# Tuning a Minibinder Against a Putative Deoxyribonucleotidase

The target was a putative 5'(3')-deoxyribonucleotidase from Pseudomonadota. The binding site lay near its C-terminus, across a short strand, the flanking loops and a helix.

Target sequence: MARRVFVDMDGVIVDFAAYMQSSGLTAAEIKRQPGAYLAMPPIDGALEAVRSVVDLGFEVWIATKPPTGIAYAYADKAAWIFQHLPELERRLIITHDKGLLGDAGDYLCDDRPHRANCANFPGTLLAFVDGFHWPQALAVLRGVKQAE

Starting 87-residue binder: MTKSEIKEKFGKEYKKYLKKIFKILKKNKYSEDNSDLVWEEIKLVKKKLLKKLKDGKDEANFLFSIIVKDAFKYYGEMVEEEEEKNN

Here is the predicted structure of the unmutated complex.
């Protein structure tokens, strides 16, 4: 039975920081701009990394929290997945509570463990913070598959 | 390496840095309103852990994920227990 890997968007596969830099806008200004979340570039190497997780035999889901109450951001985040990772169009979860997802054997890739109730995710958090990104996450996940 | 294996291998570091992060959460009365500011302070703790385990940076990074998750979980449980006592 395949273990699940839940993958956040911003800071994990979506380069919010690059968009802030190129636009010259603050995060608050970006949240109020329709189309912004769709326009953000992928993080370099992240799409290939997600596809590698699939190739390892994991069941991969996107799990993202849009800014609360900004309806077009929900749609823009979905459209981003349809454009960049169309193979996951039916594996998109939009949630404000990531503790509702998964089981003890599952993984969550997220760069903000202090948000979206990540603390109560039942499985293992791979926190994408300060030098832990896709190369390190892939090493962990490959190790899991080698032990099976 | 599993979550259990890394916590066992680095048991002393796990306990020490969990306590440090938990103290930061209590000191600041962590909430949604101050979450980003408190998170910046917690990331400084990560830098200290990486320095301590300089020969095992990948393991230190993974251990930090486990520590920070557990610290937030235990802090949330403490807050819930306080709310239940006030019912």
């Amino acid at each position: 039975m395949a273990r699940r890997v839940f993958v956040d968007m911003d800071g994990v596969i979506v380069d919010f920081a690059a968009y802030m830099q190129s636009s010259g806008l603050t995060a608050a200004e970006i949240k109020r701009q329709p189309g912004a979340y769709l326009a953000m570039p992928p993080i370099d190497g992240a799409l290939e990394a997600v596809r590698s997780v699939v190739d390892l035999g994991f069941e991969v889901w996107i799990a993202t929290k849009p800014p609360t109450g900004i309806a077009y951001a929900y749609a823009d985040k979905a459209a981003w997945i349809f454009q960049h990772l169309p193979e996951l169009e039916r594996r998109l979860i939009i949630t404000h509570d990531k503790g509702l997802l998964g089981d003890a054997g599952d993984y969550l890739c997220d760069d903000r463990p202090h948000r979206a109730n990540c603390a109560n995710f039942p499985g293992t958090l791979l926190a994408f913070v300060d030098g832990f990104h896709w190369p390190q996450a892939l090493a962990v996940l490959r190790g899991v598959k080698q032990a099976e | 390496m599993t979550k259990s294996e890394i916590k066992e291998k680095f048991g002393k570091e796990y306990k020490k840095y969990l306590k440090k992060i938990f103290k930061i959460l209590k000191k600041n009365k962590y909430s949604e309103d101050n979450s980003d500011l408190v998170w910046e302070e917690i990331k400084l703790v990560k830098k200290k852990l990486l320095k301590k385990l300089k020969d095992g940076k990948d393991e230190a990074n993974f251990l930090f994920s486990i520590i920070v998750k557990d610290a937030f979980k235990y802090y949330g449980e403490m807050v819930e227990e306080e709310e239940e006592k006030n019912n």

The binder faced this site mainly with helices 3 and 4. Each trial made swaps in the best design so far, called the baseline. All structures and binding effects were computed, and none was measured in a laboratory.

## Trial 1: Y30E and L50I

Binder loop residue Y30 hydrogen-bonded to the backbone of target H114, while L50, in helix 3, grazed target D130. When Y30E and L50I were introduced, predicted binding weakened, and both were discarded.

Neither new residue kept a steady target contact, and binder K46 traded its backbone hydrogen bonds for a salt bridge with target D130. Glutamate may have lacked tyrosine's reach, although the swaps were not tested separately.

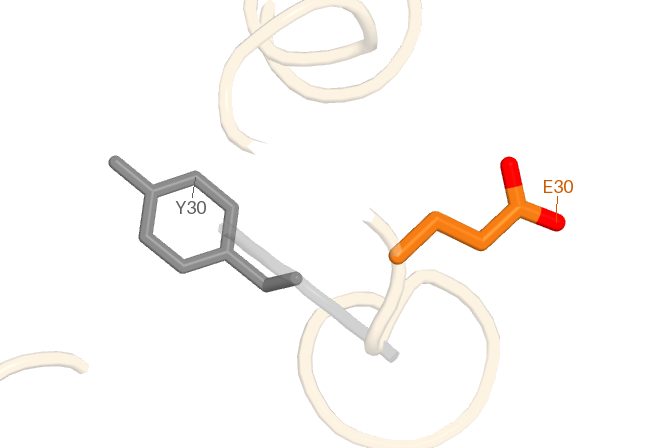
Y30E, with the old binder laid onto the new pose and no target residue near enough to draw; close-ups show old side chains gray, new ones orange and target residues blue. In every panel, a dashed line is a polar contact in that particular model; the text goes by what most predictions agree on, which may be fewer bonds.

## Trial 2: V68P and F72V

In binder helix 4, V68 rested against target P113, and F72 against target H114 and A119. The V68P/F72V variant was predicted to be severely detrimental and was dropped.

It could not be placed reliably on the target. Proline lacks the backbone NH that a helix needs, so distortion of helix 4 was a plausible cause.

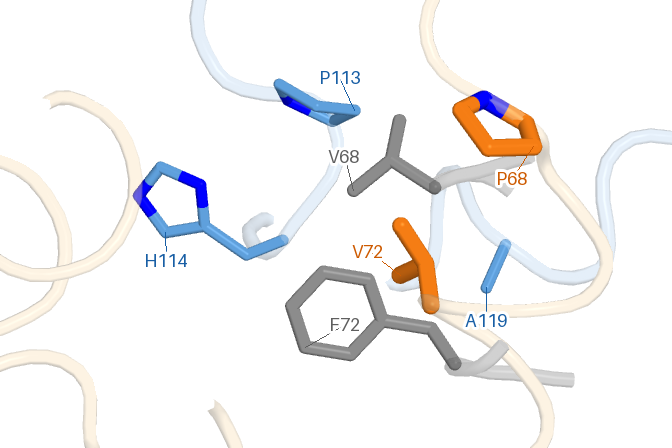
V68P and F72V beside target P113, H114 and A119.

## Trial 3: K46R and F62K

Binder K46, in helix 3, hydrogen-bonded to the backbone of target V129 and D130. Binder F62, in helix 4, covered target T124, L126 and V140. In the K46R/F62K variant, the modelled interaction was greatly weakened, so the baseline stood.

No dependable complex emerged. Placing a charge against a largely nonpolar patch may have been costly, though arginine could also have contributed.

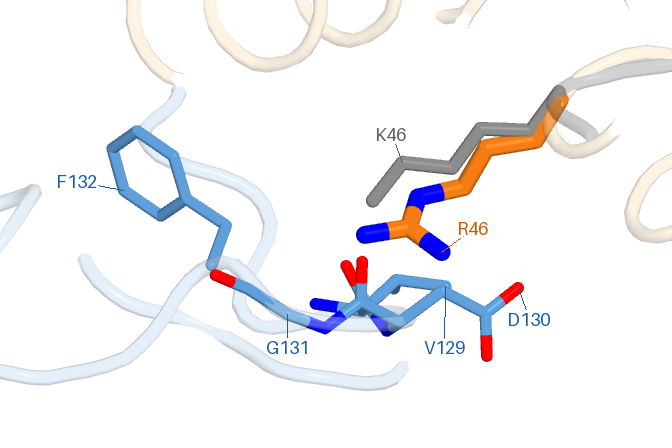
K46R, laid onto the earlier design's pose, with target V129, D130, G131 and F132.

## Trial 4: F72L

F72L replaced the binder ring that lay against target H114 and A119. The swap strengthened predicted binding and entered the baseline.

Leucine kept both partners and added target P113, although binder Y30 lost its hydrogen bond and binder K46 its packing against target V129. A flexible, branched side chain probably fitted this loop better than a flat ring.

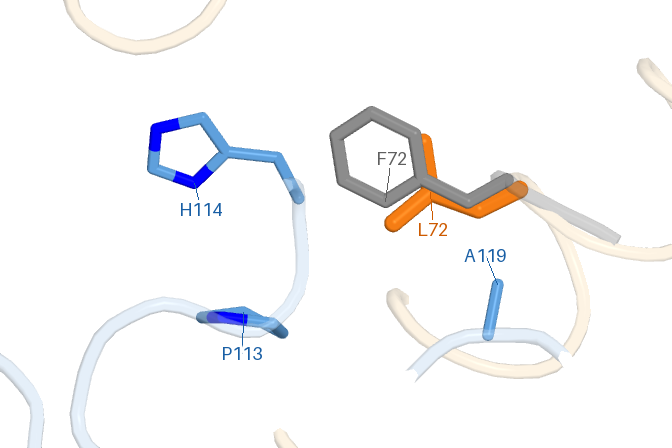
F72L beside target P113, H114 and A119.

## Trial 5: N61W and F62L

In binder helix 4, N61 touched target F132, and F62 covered target T124, L126 and V140. When N61W and F62L were introduced, predicted binding improved, and both were carried forward.

W61 spanned the target's strand and helix, contacting L126, A127, F128, H133, Q136, A137 and V140, with hydrogen bonds to H133 and the A127 backbone. L62 retained only target V140, and binder E32 took over from D36 in pairing with target R115. Burial of the large indole probably helped, perhaps with leucine making room, but the gain belonged to the pair.

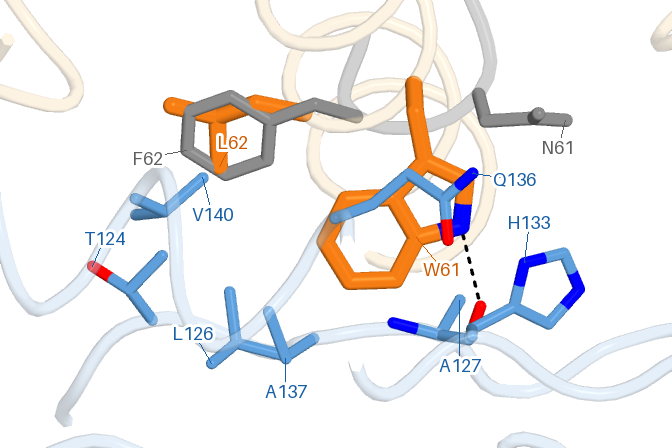
N61W and F62L with target T124, L126, A127, H133, Q136, A137 and V140.

## Trial 6: T2N and E32D

Of these binder loop residues, T2 had no lasting target contact, while E32 formed a salt bridge with target R115. The computed verdict on T2N/E32D was beneficial, and the variant became the baseline.

D32 kept the salt bridge, and N2 stayed unengaged. The contacts did not explain the gain.

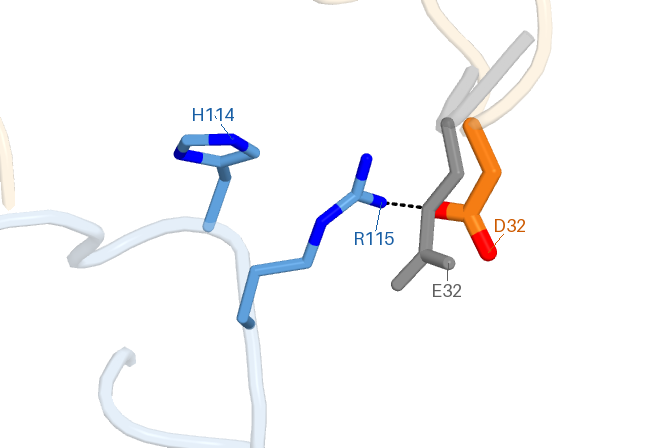
E32D beside target H114 and R115.

## Trial 7: W39F and W61D

Binder W39, in helix 3, lay against target P113, H114 and V129 and hydrogen-bonded to H114. Binder W61 bridged the target's strand and helix. In the W39F/W61D variant, the predicted interaction was much weaker, and neither swap was kept.

The binder's position became uncertain. Both swaps removed nonpolar surface and an indole hydrogen-bond donor, so either could have been responsible.

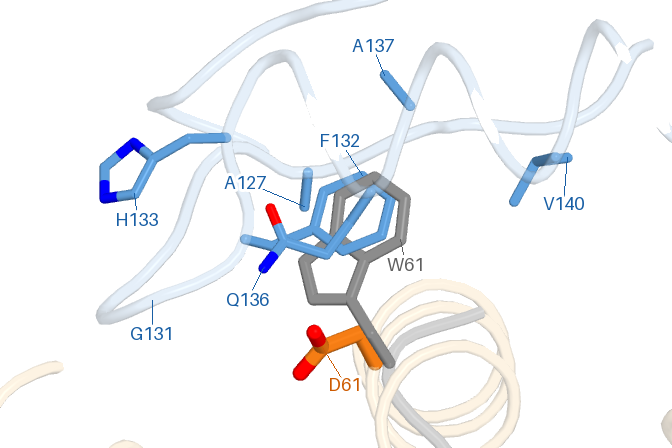
W61D with target residues including A127, H133, Q136 and V140.

## Trial 8: W61D

W61D alone replaced the binder indole lying among target L126, F128, A137 and V140. It sharply weakened predicted binding and was rejected.

No reliable arrangement was found, even with binder W39 intact. Aspartate presumably left the space unfilled and put a charge among nonpolar groups.

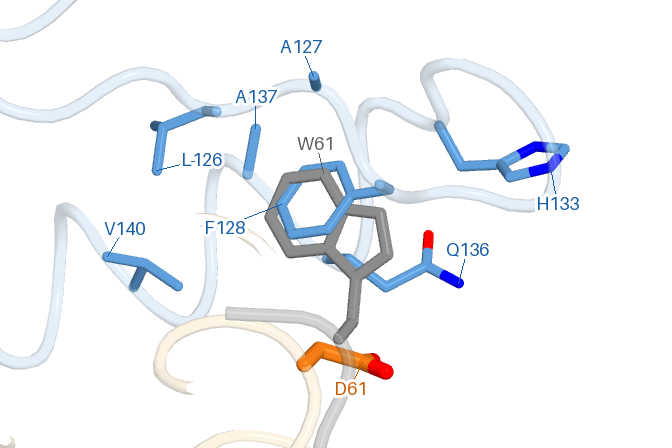
W61D with target residues including L126, F128, A137 and V140.

## Trial 9: Y30F

In this baseline, binder Y30 leaned on target H114. When Y30F was introduced, predicted binding fell steeply, so tyrosine stayed.

F30 still touched H114, while binder S65 lost its packing against target L126. The missing hydroxyl apparently mattered, but these small contact changes did not explain so large a loss.

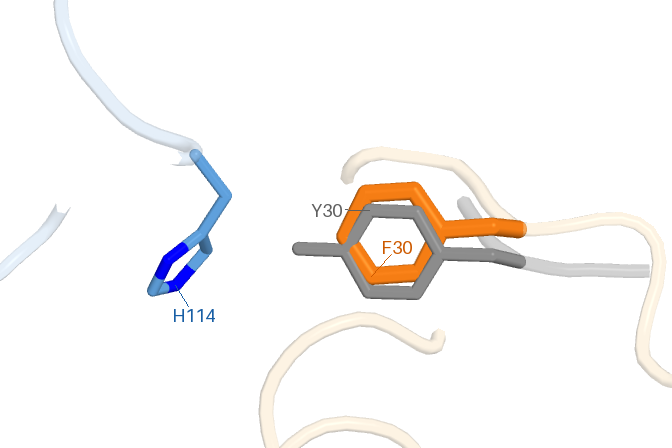
Y30F beside target H114.

## Trial 10: Y30F and W39F

Binder Y30 and W39 both touched target H114, with W39 also hydrogen-bonding to it. The Y30F/W39F variant was predicted to be detrimental and was set aside.

Both rings kept their packing, but phenylalanine could not supply the hydrogen bond. Target R115 lost its links to binder D32 and S35, and the serine bonded to H114 instead. Disturbing this polar network may have hurt, though it was unclear why the loss was milder than with Y30F alone.

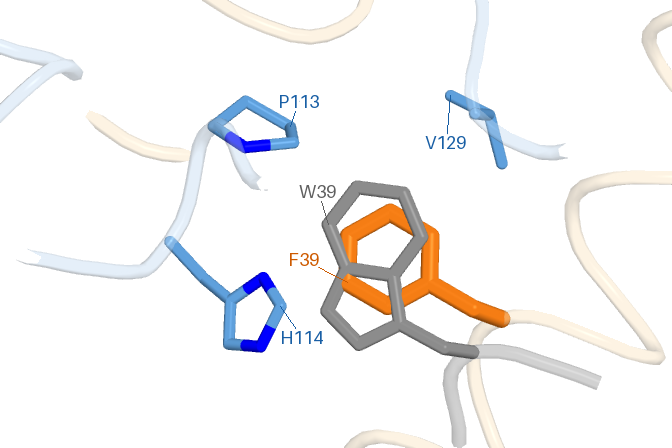
W39F beside target P113, H114 and V129.

## Trial 11: Y30F and W61D

Binder Y30 met target H114 at one end of the site, and binder W61 met the target's strand and helix at the other. In the Y30F/W61D variant, the modelled interaction was greatly weakened, and the baseline held.

No trustworthy complex resulted, consistent with the cost of each swap alone.

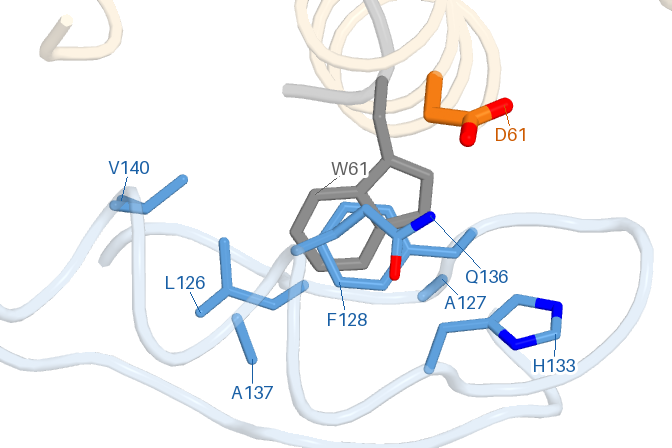
W61D with target residues including L126, A127, H133 and V140.

## Trial 12: L62W and K69R

In binder helix 4, L62 touched target V140. Binder K69 lay along target A119, F121 and L125, hydrogen-bonding to the A119 and F121 backbone. L62W with K69R strongly weakened predicted binding, and both were discarded.

The new contacts could not be assigned. Tryptophan may have crowded neighbouring binder W61, or arginine's broad tip may have fitted the target loop poorly.

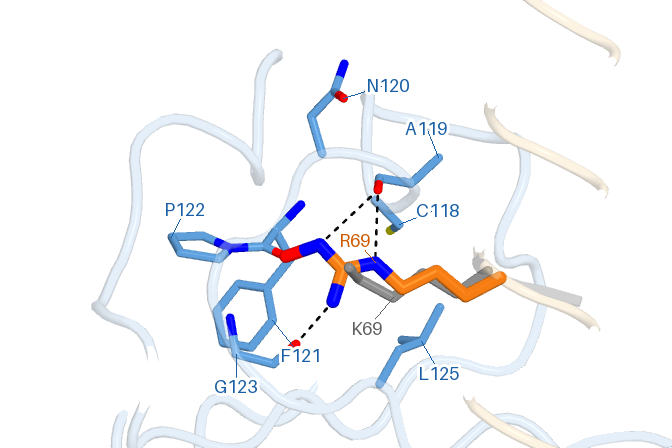
K69R with target residues including A119, F121 and L125.

## Trial 13: W61Q

Binder W61 combined broad packing with hydrogen bonds to target A127 and H133. When W61Q was introduced, predicted binding was far weaker, so tryptophan remained.

The binder again lacked a reliable placement. Since glutamine is neutral, lost bulk probably mattered more than charge at this position. The starting design had accommodated the small N61, but with the larger F62 beside it.

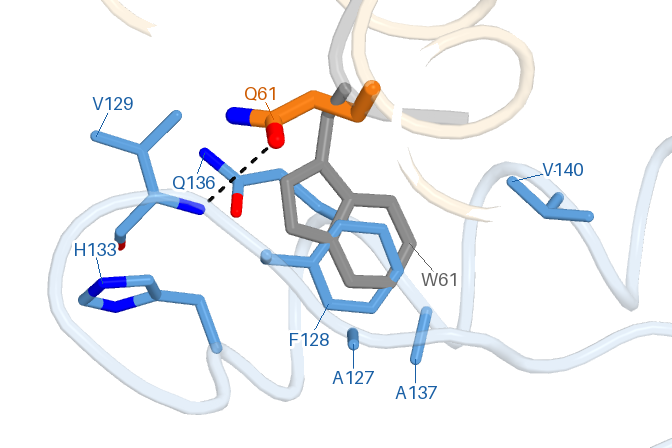
W61Q with target residues including A127, F128, H133 and V140.

## Trial 14: K3S

Binder K3, in helix 1, hydrogen-bonded to the backbone of target G123. The computed effect of K3S was inconsequential, and the baseline kept lysine.

Serine lost that bond and only brushed target T124, suggesting that this peripheral contact contributed little.

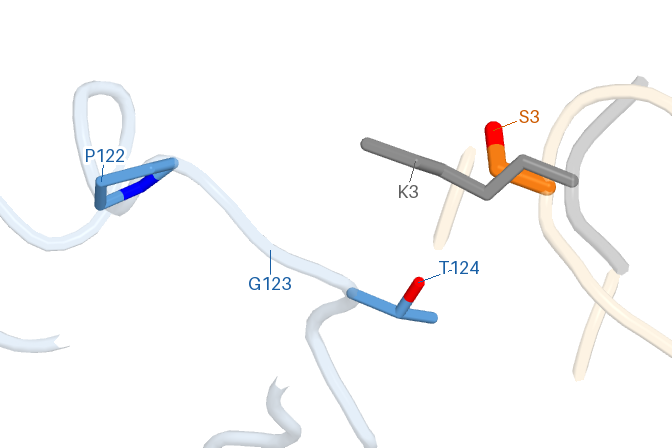
K3S beside target P122, G123 and T124.

## Trial 15: K69Y and K73Q

Binder K69 bonded to the backbone of target A119 and F121, while K73, a helical turn away, skimmed target A119 and N120. In the K69Y/K73Q variant, the predicted interaction was severely weakened, and the swaps were dropped.

No convincing complex was obtained. Tyrosine probably could not mimic lysine's ammonium group among backbone carbonyls, although K69 was never swapped alone.

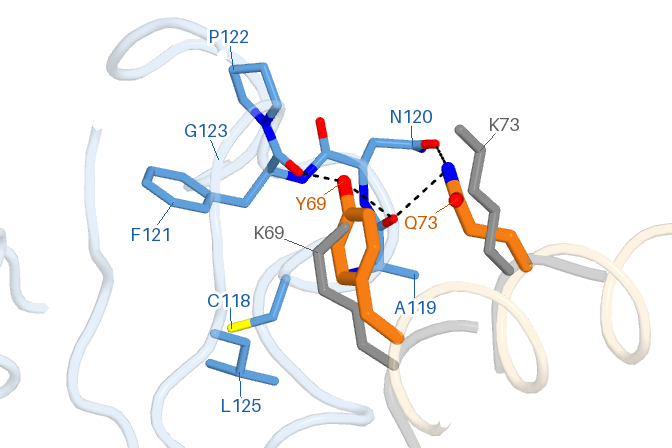
K69Y and K73Q with target residues including A119, N120, F121 and L125.

## Trial 16: D32S and K46V

Binder D32 paired with target R115, and binder K46 hydrogen-bonded to target H133 and the V129 backbone. D32S with K46V greatly weakened predicted binding and was not adopted.

Neither new residue held a steady target contact, and target H114 lost its packing with binder Y30 and its hydrogen bond with W39. Binder D36 engaged target H114 and R115, but apparently could not compensate.

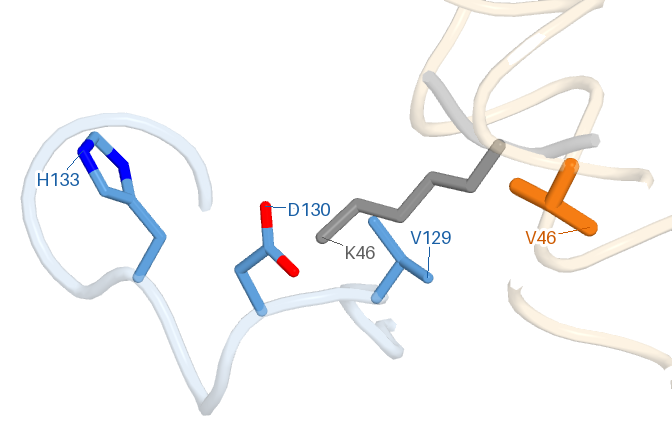
K46V beside target V129, D130 and H133.

## The resulting design

The best design carried T2N, E32D, N61W, F62L and F72L. It had a confidently modelled interface and was predicted to bind far better than the start.

Final sequence: MNKSEIKEKFGKEYKKYLKKIFKILKKNKYSDDNSDLVWEEIKLVKKKLLKKLKDGKDEAWLLFSIIVKDALKYYGEMVEEEEEKNN

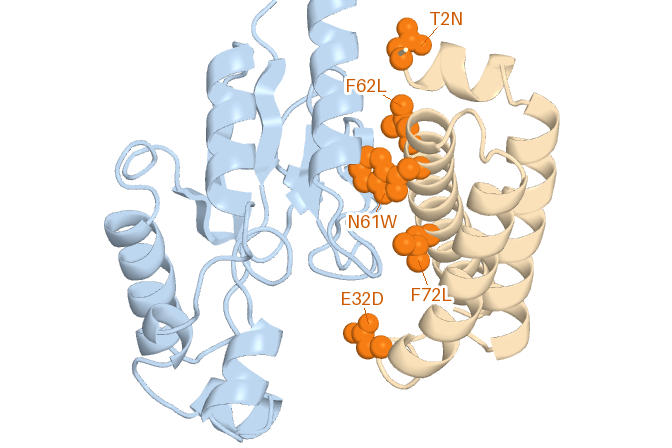
The final complex, with the target pale blue, the binder pale orange and side chains that differ from the start as orange spheres.

## What the target wanted

Against the target's strand and helix, the predictions favored tryptophan at binder position 61 with leucine at 62. Around target P113, H114 and R115, they favored leucine at binder position 72, tyrosine at 30, tryptophan at 39 and an acidic residue at 32. Binder lysines 46 and 69 supplied hydrogen bonds to the target backbone. Single swaps supported the choices at 30, 61 and 72, whereas the others rested on paired swaps.

The predictions argued against removing the binder's Y30 hydroxyl or replacing W61 with a smaller polar residue. More tentatively, they disfavored proline within helix 4, lysine or tryptophan at 62, and replacing the lysines at 46 and 69.